An RNA-binding protein poses an awkward chemical problem for a binder. The site considered here, on a YhbY family protein from Candidatus Stercoripulliclostridium, mixes arginines and lysines with nonpolar side chains and exposed backbone. A partner has to accommodate all three in a small space.

The target sequence is: MINSRQRSELRAMANGVEAIFQIGKAGVTEALAEELVGALKARELVKITVLRTAEGTMKELMDEVCTMTGADPVSVCGRKLVIYKAPEDRSKAKIKV

The starting design, a 66-residue minibinder, is: PSNLSDDEIWALIKREPIAEVAKDDPAYAAEIAGSPEKRAAFIRAFRENGGEFDDEFMYRVNDYLQ

Co-folded model of the target and the binder:
């Protein structure tokens, strides 16, 4: 789990992250979770747009995404969620936190 | 607790959370600025969240706009 200092640093980096994933009417599907796991392995820091058609609160969706991917919640900005997952081998980390 | 007026609170909201939204989603930031409903949700969230602009603030805003 990341601490508050690490989260603050990741929040600052989130502005440069392109939101290429979306949560819509279908919610956090297994297919979406698998794509997010792959993206987290490649990028470590991932941004997700929550469409207005999505059901559930932003907090519920963040919790569900993190549970299904093993990621840590980083921030919410507008209707976008940011999540982070360090590689198992920290020496290969692309983001230094 | 804050003794700030709604206008004073709104100035703080524009300077920090809306500016952060604008860096990522300028269209949505403009939508917020033009919506009395969204302005009211942001001010309410500020007062109920003890004047802090943490993640809980944005979760409250989104709950009120749901």
């Amino acid at each position: 789990m990341i601490n508050s200092r690490q989260r603050s640093e990741l929040r600052a980096m989130a502005n440069g992250v392109e939101a290429i994933f979306q949560i819509g009417k279908a919610g956090v599907t297994e297919a979406l979770a698998e794509e997010l796991v792959g993206a987290l392995k490649a990028r470590e820091l991932v941004k997700i747009t929550v469409l207005r058609t999505a059901e559930g609160t932003m907090k519920e969706l963040m919790d569900e995404v993190c549970t299904m991917t093993g990621a840590d919640p980083v921030s919410v900005c507008g209707r976008k969620l940011v999540i982070y997952k360090a590689p198992e081998d920290r020496s290969k980390a692309k983001i230094k936190v | 607790p804050s003794n700030l007026s709604d206008d004073e609170i709104w100035a703080l909201i524009k300077r920090e959370p809306i500016a952060e939204v604008a860096k990522d989603d300028p269209a949505y930031a403009a939508e917020i600025a033009g919506s009395p409903e969204k302005r009211a949700a942001f001010i309410r969230a500020f007062r109920e969240n003890g004047g802090e602009f943490d993640d809980e603030f944005m979760y409250r805003v989104n709950d009120y706009l749901q």

Every structure and binding outcome here comes from computer prediction, with nothing measured at the bench. Each candidate is built on the current lead, the best design so far, and compared with it. Replacements always refer to the binder.

What does K38N do in the binder's third helix?

Prediction: It ranks better and becomes the current lead. Lys38 sits near the target's Arg52, putting two positive charges close together. Neutral Asn38 makes no steady contact, so the benefit probably comes from relieving repulsion. The binder's Val21 also gains packing against target Gly78.

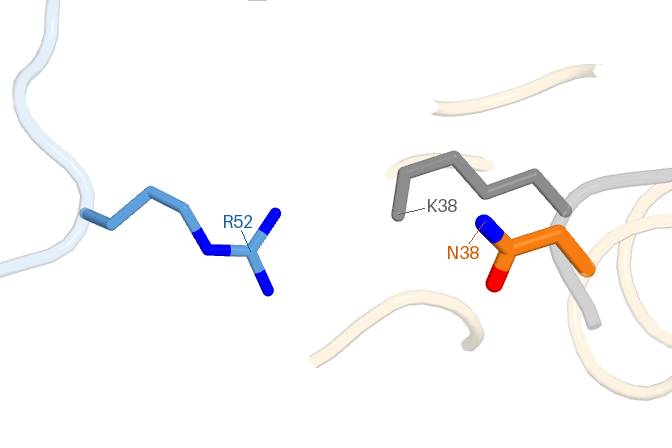
K38N near target Arg52, with the old side chain in gray, the new one in orange and the target's residues in blue. Dashes in these pictures mark polar contacts in a single prediction; a bond that most other predictions lack is treated as absent in the text.

How do Y59Q, N62M and D63N fare together in the fourth helix?

Prediction: The candidate ranks far worse. In the lead, Tyr59 rests on the target's Met58, Lys59 and Val76. Binder Asn62 touches that same methionine and hydrogen-bonds to the Gly78 backbone, while Asp63 lies against target Thr57. The model cannot place the altered binder with confidence, and no single replacement can be blamed.

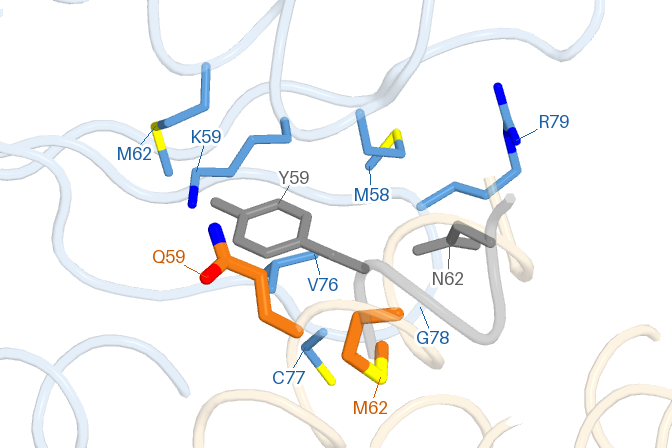
Y59Q and N62M overlaid on the lead's pose, near target Met58, Lys59, Val76 and Gly78.

What about Y28H in the second helix, with D55E and M58F in the fourth?

Prediction: This combination ranks far worse, with no reliable binding arrangement. The lead's Tyr28 covers target Gly78 and Arg79, its Asp55 forms a salt bridge with Arg11, and its own Met58 meets Val76. A smaller ring, a longer acid and a bulkier, stiffer hydrophobe could each upset the fit.

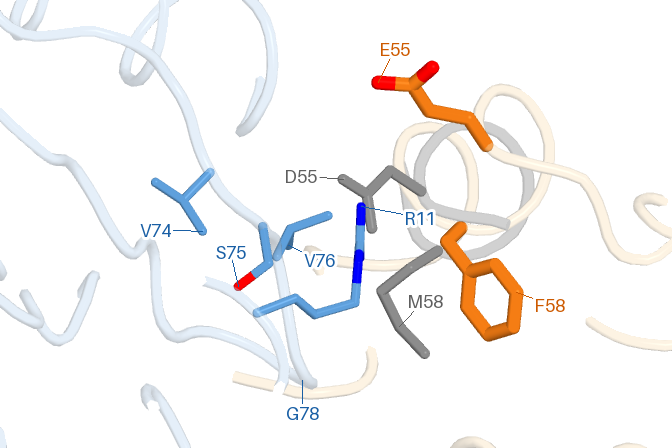
D55E and M58F superimposed on the lead's pose, beside target Arg11, Ser75 and Val76.

What happens with D24V, Y28L and D63Y?

Prediction: They rank far worse, leaving the binder's position uncertain. Asp24, in the first helix, pairs with the target's Lys47 and Lys80, which valine cannot do. That is a plausible cost, but the Tyr28 ring and the Asp63 side chain next to target Thr57 change at the same time.

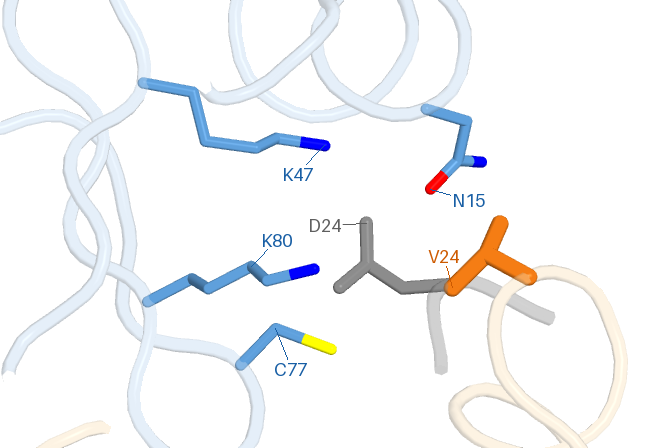
D24V on the lead's pose, with target Lys47, Cys77 and Lys80.

How does Y59D do on its own?

Prediction: Far worse than the lead, and without a convincing complex. Tyrosine lays a broad ring against the target's Met58, Val76 and Lys59. Aspartate might seem a match for the lysine, but it probably sacrifices too much packing and brings charge to a largely nonpolar patch.

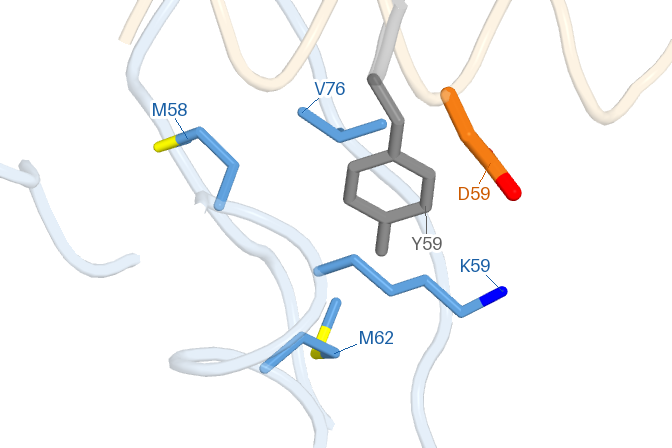
Y59D overlaid on the lead's pose, facing target Met58, Lys59, Met62 and Val76.

And N62K alone?

Prediction: It ranks far worse, and the model finds no dependable placement. Asparagine's compact amide suits a hydrogen bond to the target's Gly78 backbone. Lysine is likely too long to reproduce that geometry, and it adds positive charge near an already basic surface.

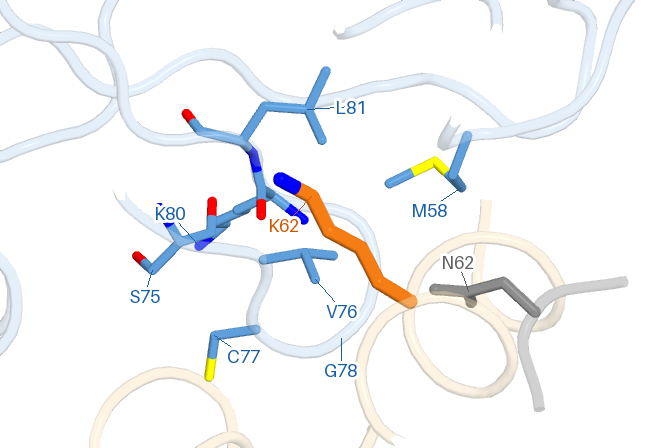
N62K placed on the lead's pose, near target Met58, Cys77, Gly78 and Lys80.

What comes of D55N in the fourth helix?

Prediction: The candidate ranks better and takes over as the current lead. The salt bridge to target Arg11 becomes a hydrogen bond, contact with Ser75 remains, and Asn55 adds hydrogen bonds to the backbone of Val74 and Val76. An amide can both donate and accept hydrogen bonds, whereas a carboxylate only accepts, which may explain its better fit to this strand.

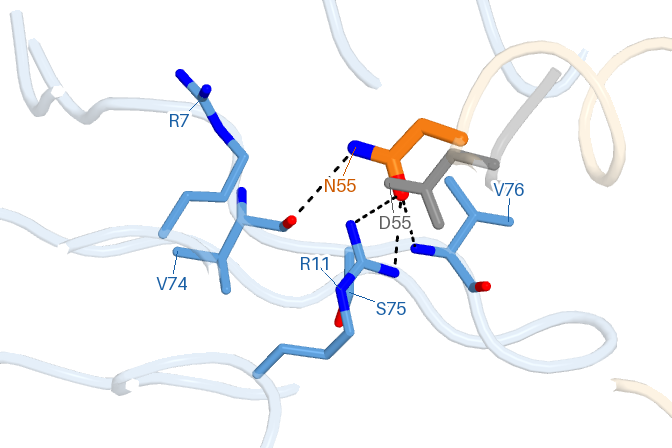
D55N beside target Arg11, Val74, Ser75 and Val76.

How does the second helix take E31L?

Prediction: The result ranks far worse, with no trustworthy docking. Glu31 forms a salt bridge with Arg52 in a target loop. Leucine offers that arginine neither charge nor hydrogen bonds, suggesting that the pairing helps locate the binder.

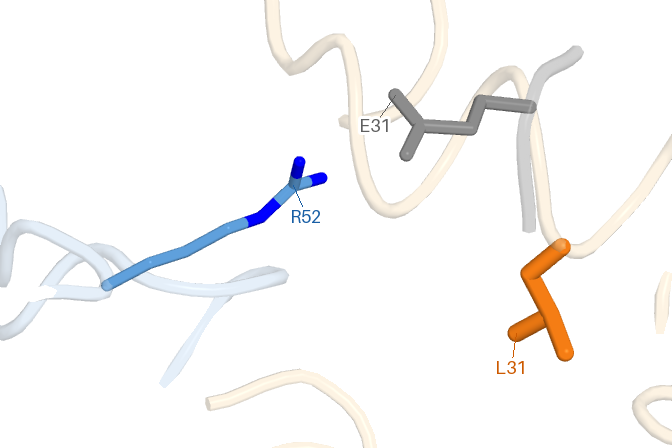
E31L superimposed on the lead's pose, opposite target Arg52.

What does K23G do in the first helix?

Prediction: It ranks far worse, and the binding mode becomes uncertain. Lys23 only grazes target Asn15, so the contacts hardly explain this. Glycine's flexibility may destabilize the helix that also carries the binder's Val21 and Asp24.

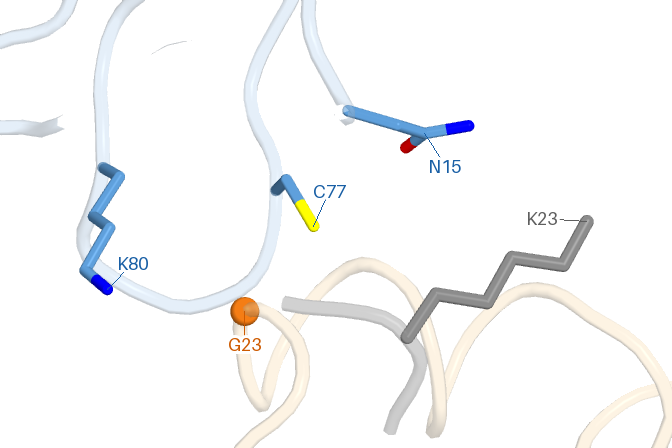
K23G on the lead's pose, near target Asn15, Cys77 and Lys80.

Where does N62S rank?

Prediction: Far worse, with no well-defined complex. Serine can make hydrogen bonds, but may be too short to reach the target's Gly78 backbone while touching its Met58. Taken with the lysine result, this points to a need for asparagine's particular length and shape.

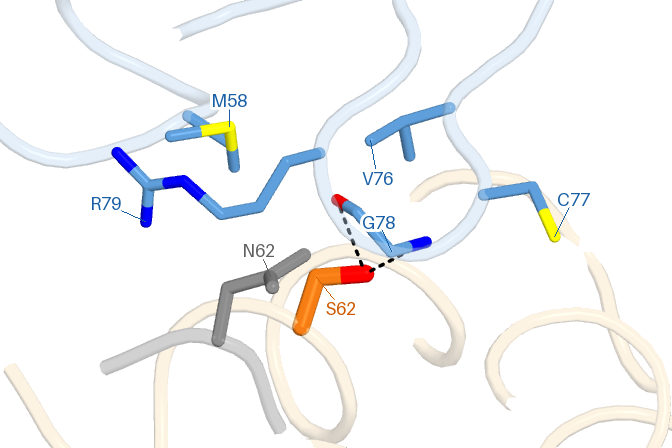
N62S near target Met58, Val76 and Gly78.

What follows from K14Q, V21I and K23M, all in the first helix?

Prediction: Together they rank better, and all three enter the current lead. Position 14 has no lasting target contact before or after. Ile21 keeps valine's contacts with target Cys77 and Gly78, while Met23 settles against Asn15, which lysine only brushed. The binder's Asp24 also gains contact with Cys77, and its Met58 with Gly78. Closer packing and less positive charge could both help, though the credit cannot be divided.

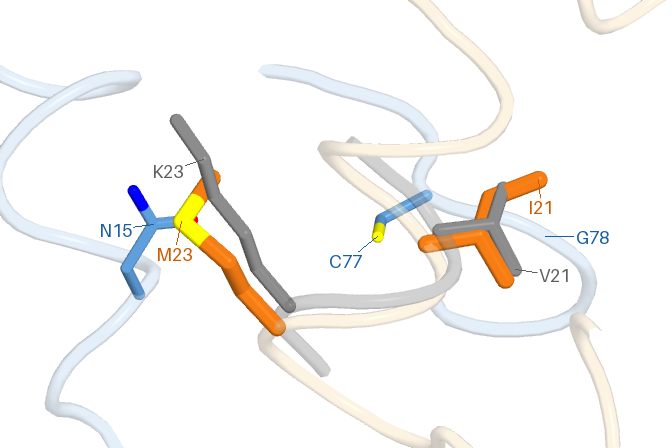
V21I and K23M with target Asn15, Cys77 and Gly78.

How does Y59K fare?

Prediction: It ranks far worse, and no clear arrangement emerges. A thin, flexible lysine probably cannot cover the target's Met58 and Val76 as tyrosine does, and its charge may be repelled by target Lys59.

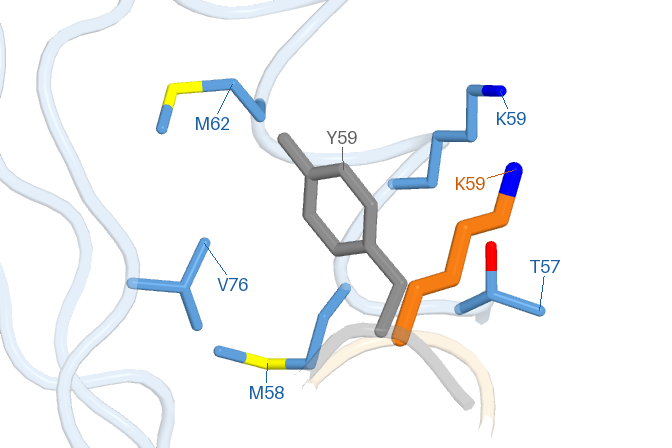
Y59K overlaid on the lead's pose, by target Met58, Lys59 and Val76.

What is the effect of N55D in this lead?

Prediction: The reversal ranks worse. Aspartate forms the salt bridge with target Arg11 again and still packs against Ser75 and Val76, but the hydrogen bonds to the Val74 and Val76 backbone disappear. Elsewhere, binder Met23 loses Asn15 and Asp24 loses Cys77. The comparison now favors the amide in two backgrounds, apparently for its backbone bonding.

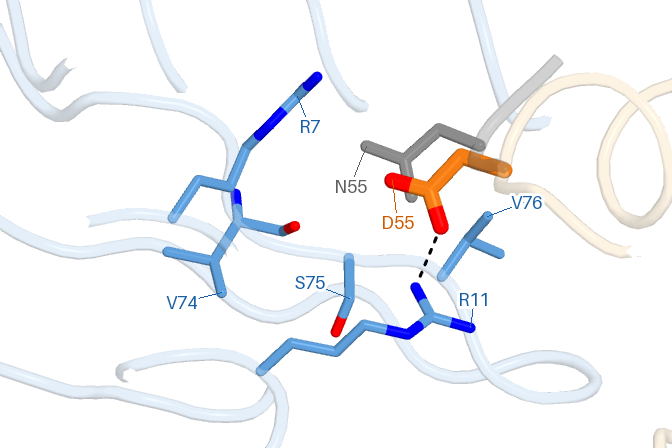
N55D next to target Arg11, Val74, Ser75 and Val76.

How do E20Y, D54E and Y59Q perform together?

Prediction: They rank far worse, without a credible placement. In the lead, Glu20 of the first helix forms a salt bridge with target Arg11, which the binder's loop residue Asp54 touches only lightly. The candidate gives up both that bridge and the Tyr59 ring, so the cause is ambiguous.

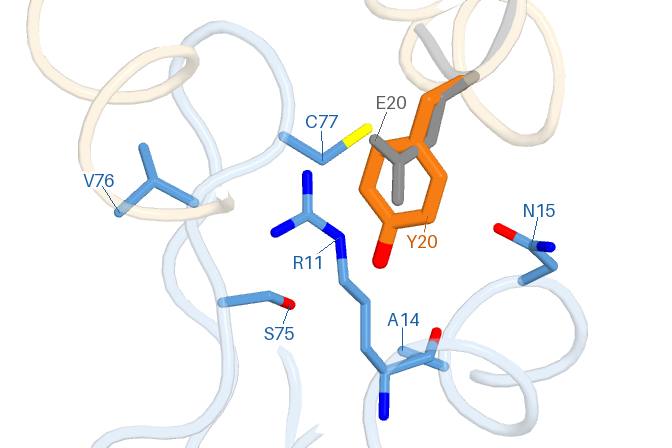
E20Y on the lead's pose, near target Arg11, Asn15 and Cys77.

What about E20N by itself?

Prediction: This one ranks worse. The salt bridge with target Arg11 goes, leaving the shorter, neutral Asn20 just skimming Cys77. Binder Asp24 also loses its contact with that cysteine. Arg11 seems to benefit from an acidic partner, supplied from position 20 while position 55 bonds to the strand.

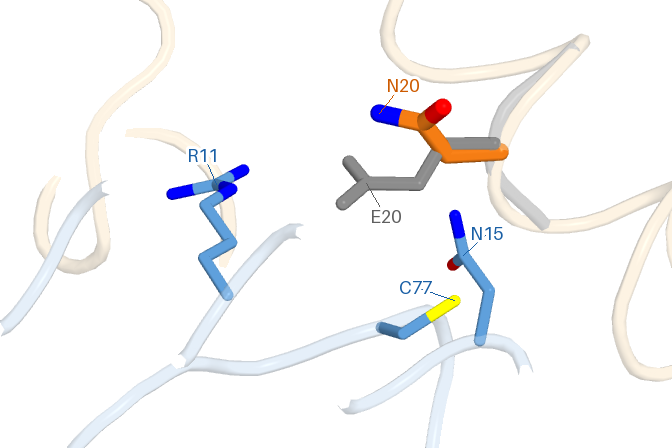
E20N with target Arg11, Asn15 and Cys77.

What happens when E20L, N55R and M58V are combined?

Prediction: The candidate ranks far worse and cannot be positioned reliably. Leucine removes the acid facing target Arg11, arginine puts a long cation where asparagine bonds to the strand, and valine shortens the binder's reach toward Val76 and Gly78. Any of these could contribute.

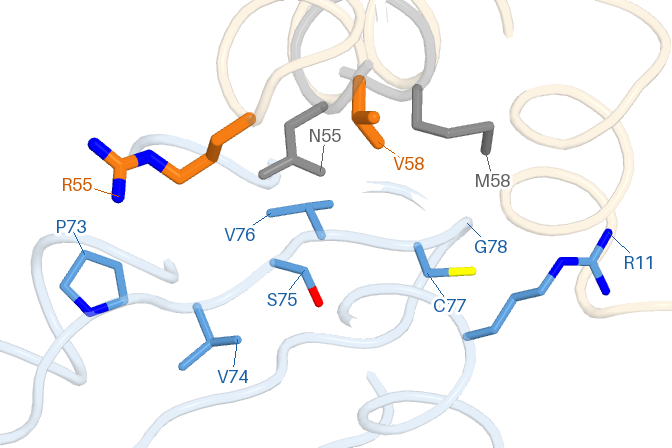
N55R and M58V near target Arg11 and the stretch from Val74 to Gly78.

Where do M23A, D25N and Y59W leave the design?

Prediction: It ranks far worse, with its placement unresolved. Alanine trims the side chain resting on target Asn15, asparagine neutralizes a loop residue at the fringe of Lys80, and tryptophan enlarges the ring on the target's Met58 and Val76. This candidate cannot separate their effects.

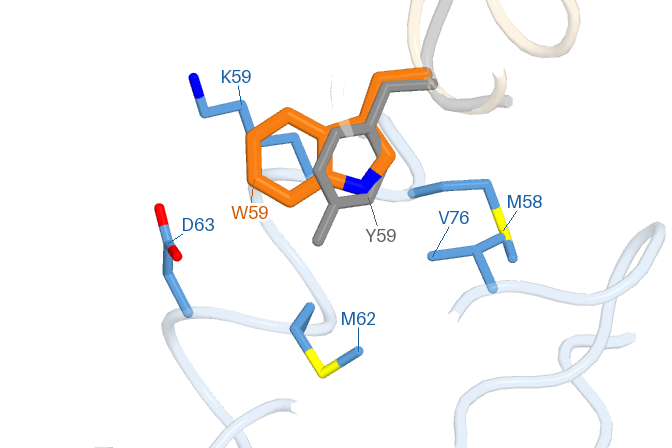
Y59W superimposed on the lead's pose, facing target Met58, Lys59, Met62 and Val76.

How does Y59R compare with the lead?

Prediction: It ranks far worse, again without a dependable complex. Arginine has a flat end group, but it is charged and sits on a flexible chain. It is likely a poor substitute for tyrosine beside the target's Met58, Val76 and positive Lys59.

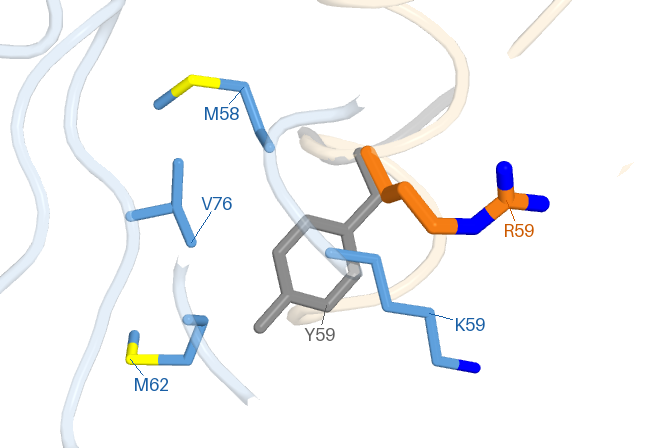
Y59R on the lead's pose, beside target Met58, Lys59 and Val76.

And what does Y59W do alone?

Prediction: It ranks far worse. Tryptophan keeps tyrosine's contacts with target Met58, Lys59 and Val76 and extends to Met62 and Leu81. Binder Asp25 gains a salt bridge with Lys80, and Asn55 a hydrogen bond to Arg11. However, the binder's Asp24 comes away from Cys77 and its Met58 from Gly78. The larger ring may shift the binder off its preferred seat, although the contacts do not fully explain so large a drop.

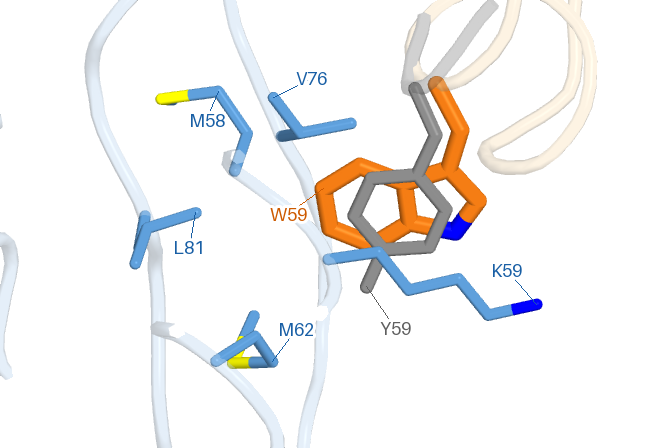
Y59W among target Met58, Lys59, Met62, Val76 and Leu81.

The best design overall carries K14Q, V21I, K23M, K38N and D55N. It ranks far better than the starting design, and its interface is predicted with confidence.

Its sequence is: PSNLSDDEIWALIQREPIAEIAMDDPAYAAEIAGSPENRAAFIRAFRENGGEFDNEFMYRVNDYLQ

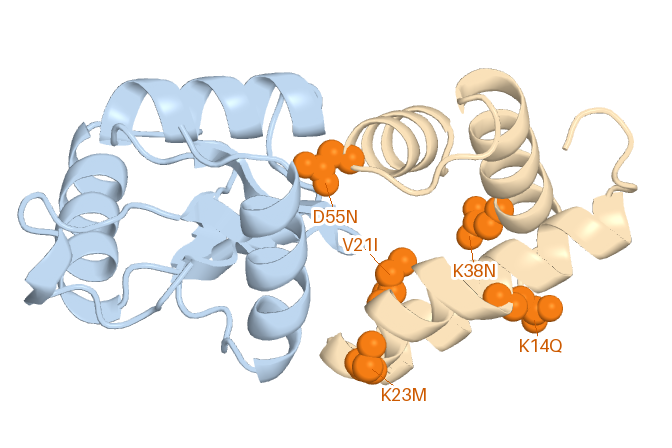
The final complex, with the target in pale blue, the binder in pale orange and the side chains that differ from the start as orange spheres.

The predictions favor a close fit along the target's Val74 to Gly78 stretch. That means asparagine at binder positions 55 and 62 for backbone hydrogen bonds, and tyrosine at 59 against the target's Met58, Lys59 and Val76. The binder's Ile21, Met23, Tyr28 and Met58 supply the surrounding packing, though support for these particular side chains comes from combined replacements.

Around that center, the predictions favor acids facing the target's positive charges: Glu20 for Arg11 and Glu31 for Arg52. Asp24 also pairs with Lys47 and Lys80, and Glu56 with Lys59, but neither was tested alone. The choices to avoid are lysine at binder position 38, glycine at 23, loss of the acids at 20 or 31, and a longer or shorter side chain at 62. At position 59, neither a charged residue nor a larger ring is predicted to match tyrosine.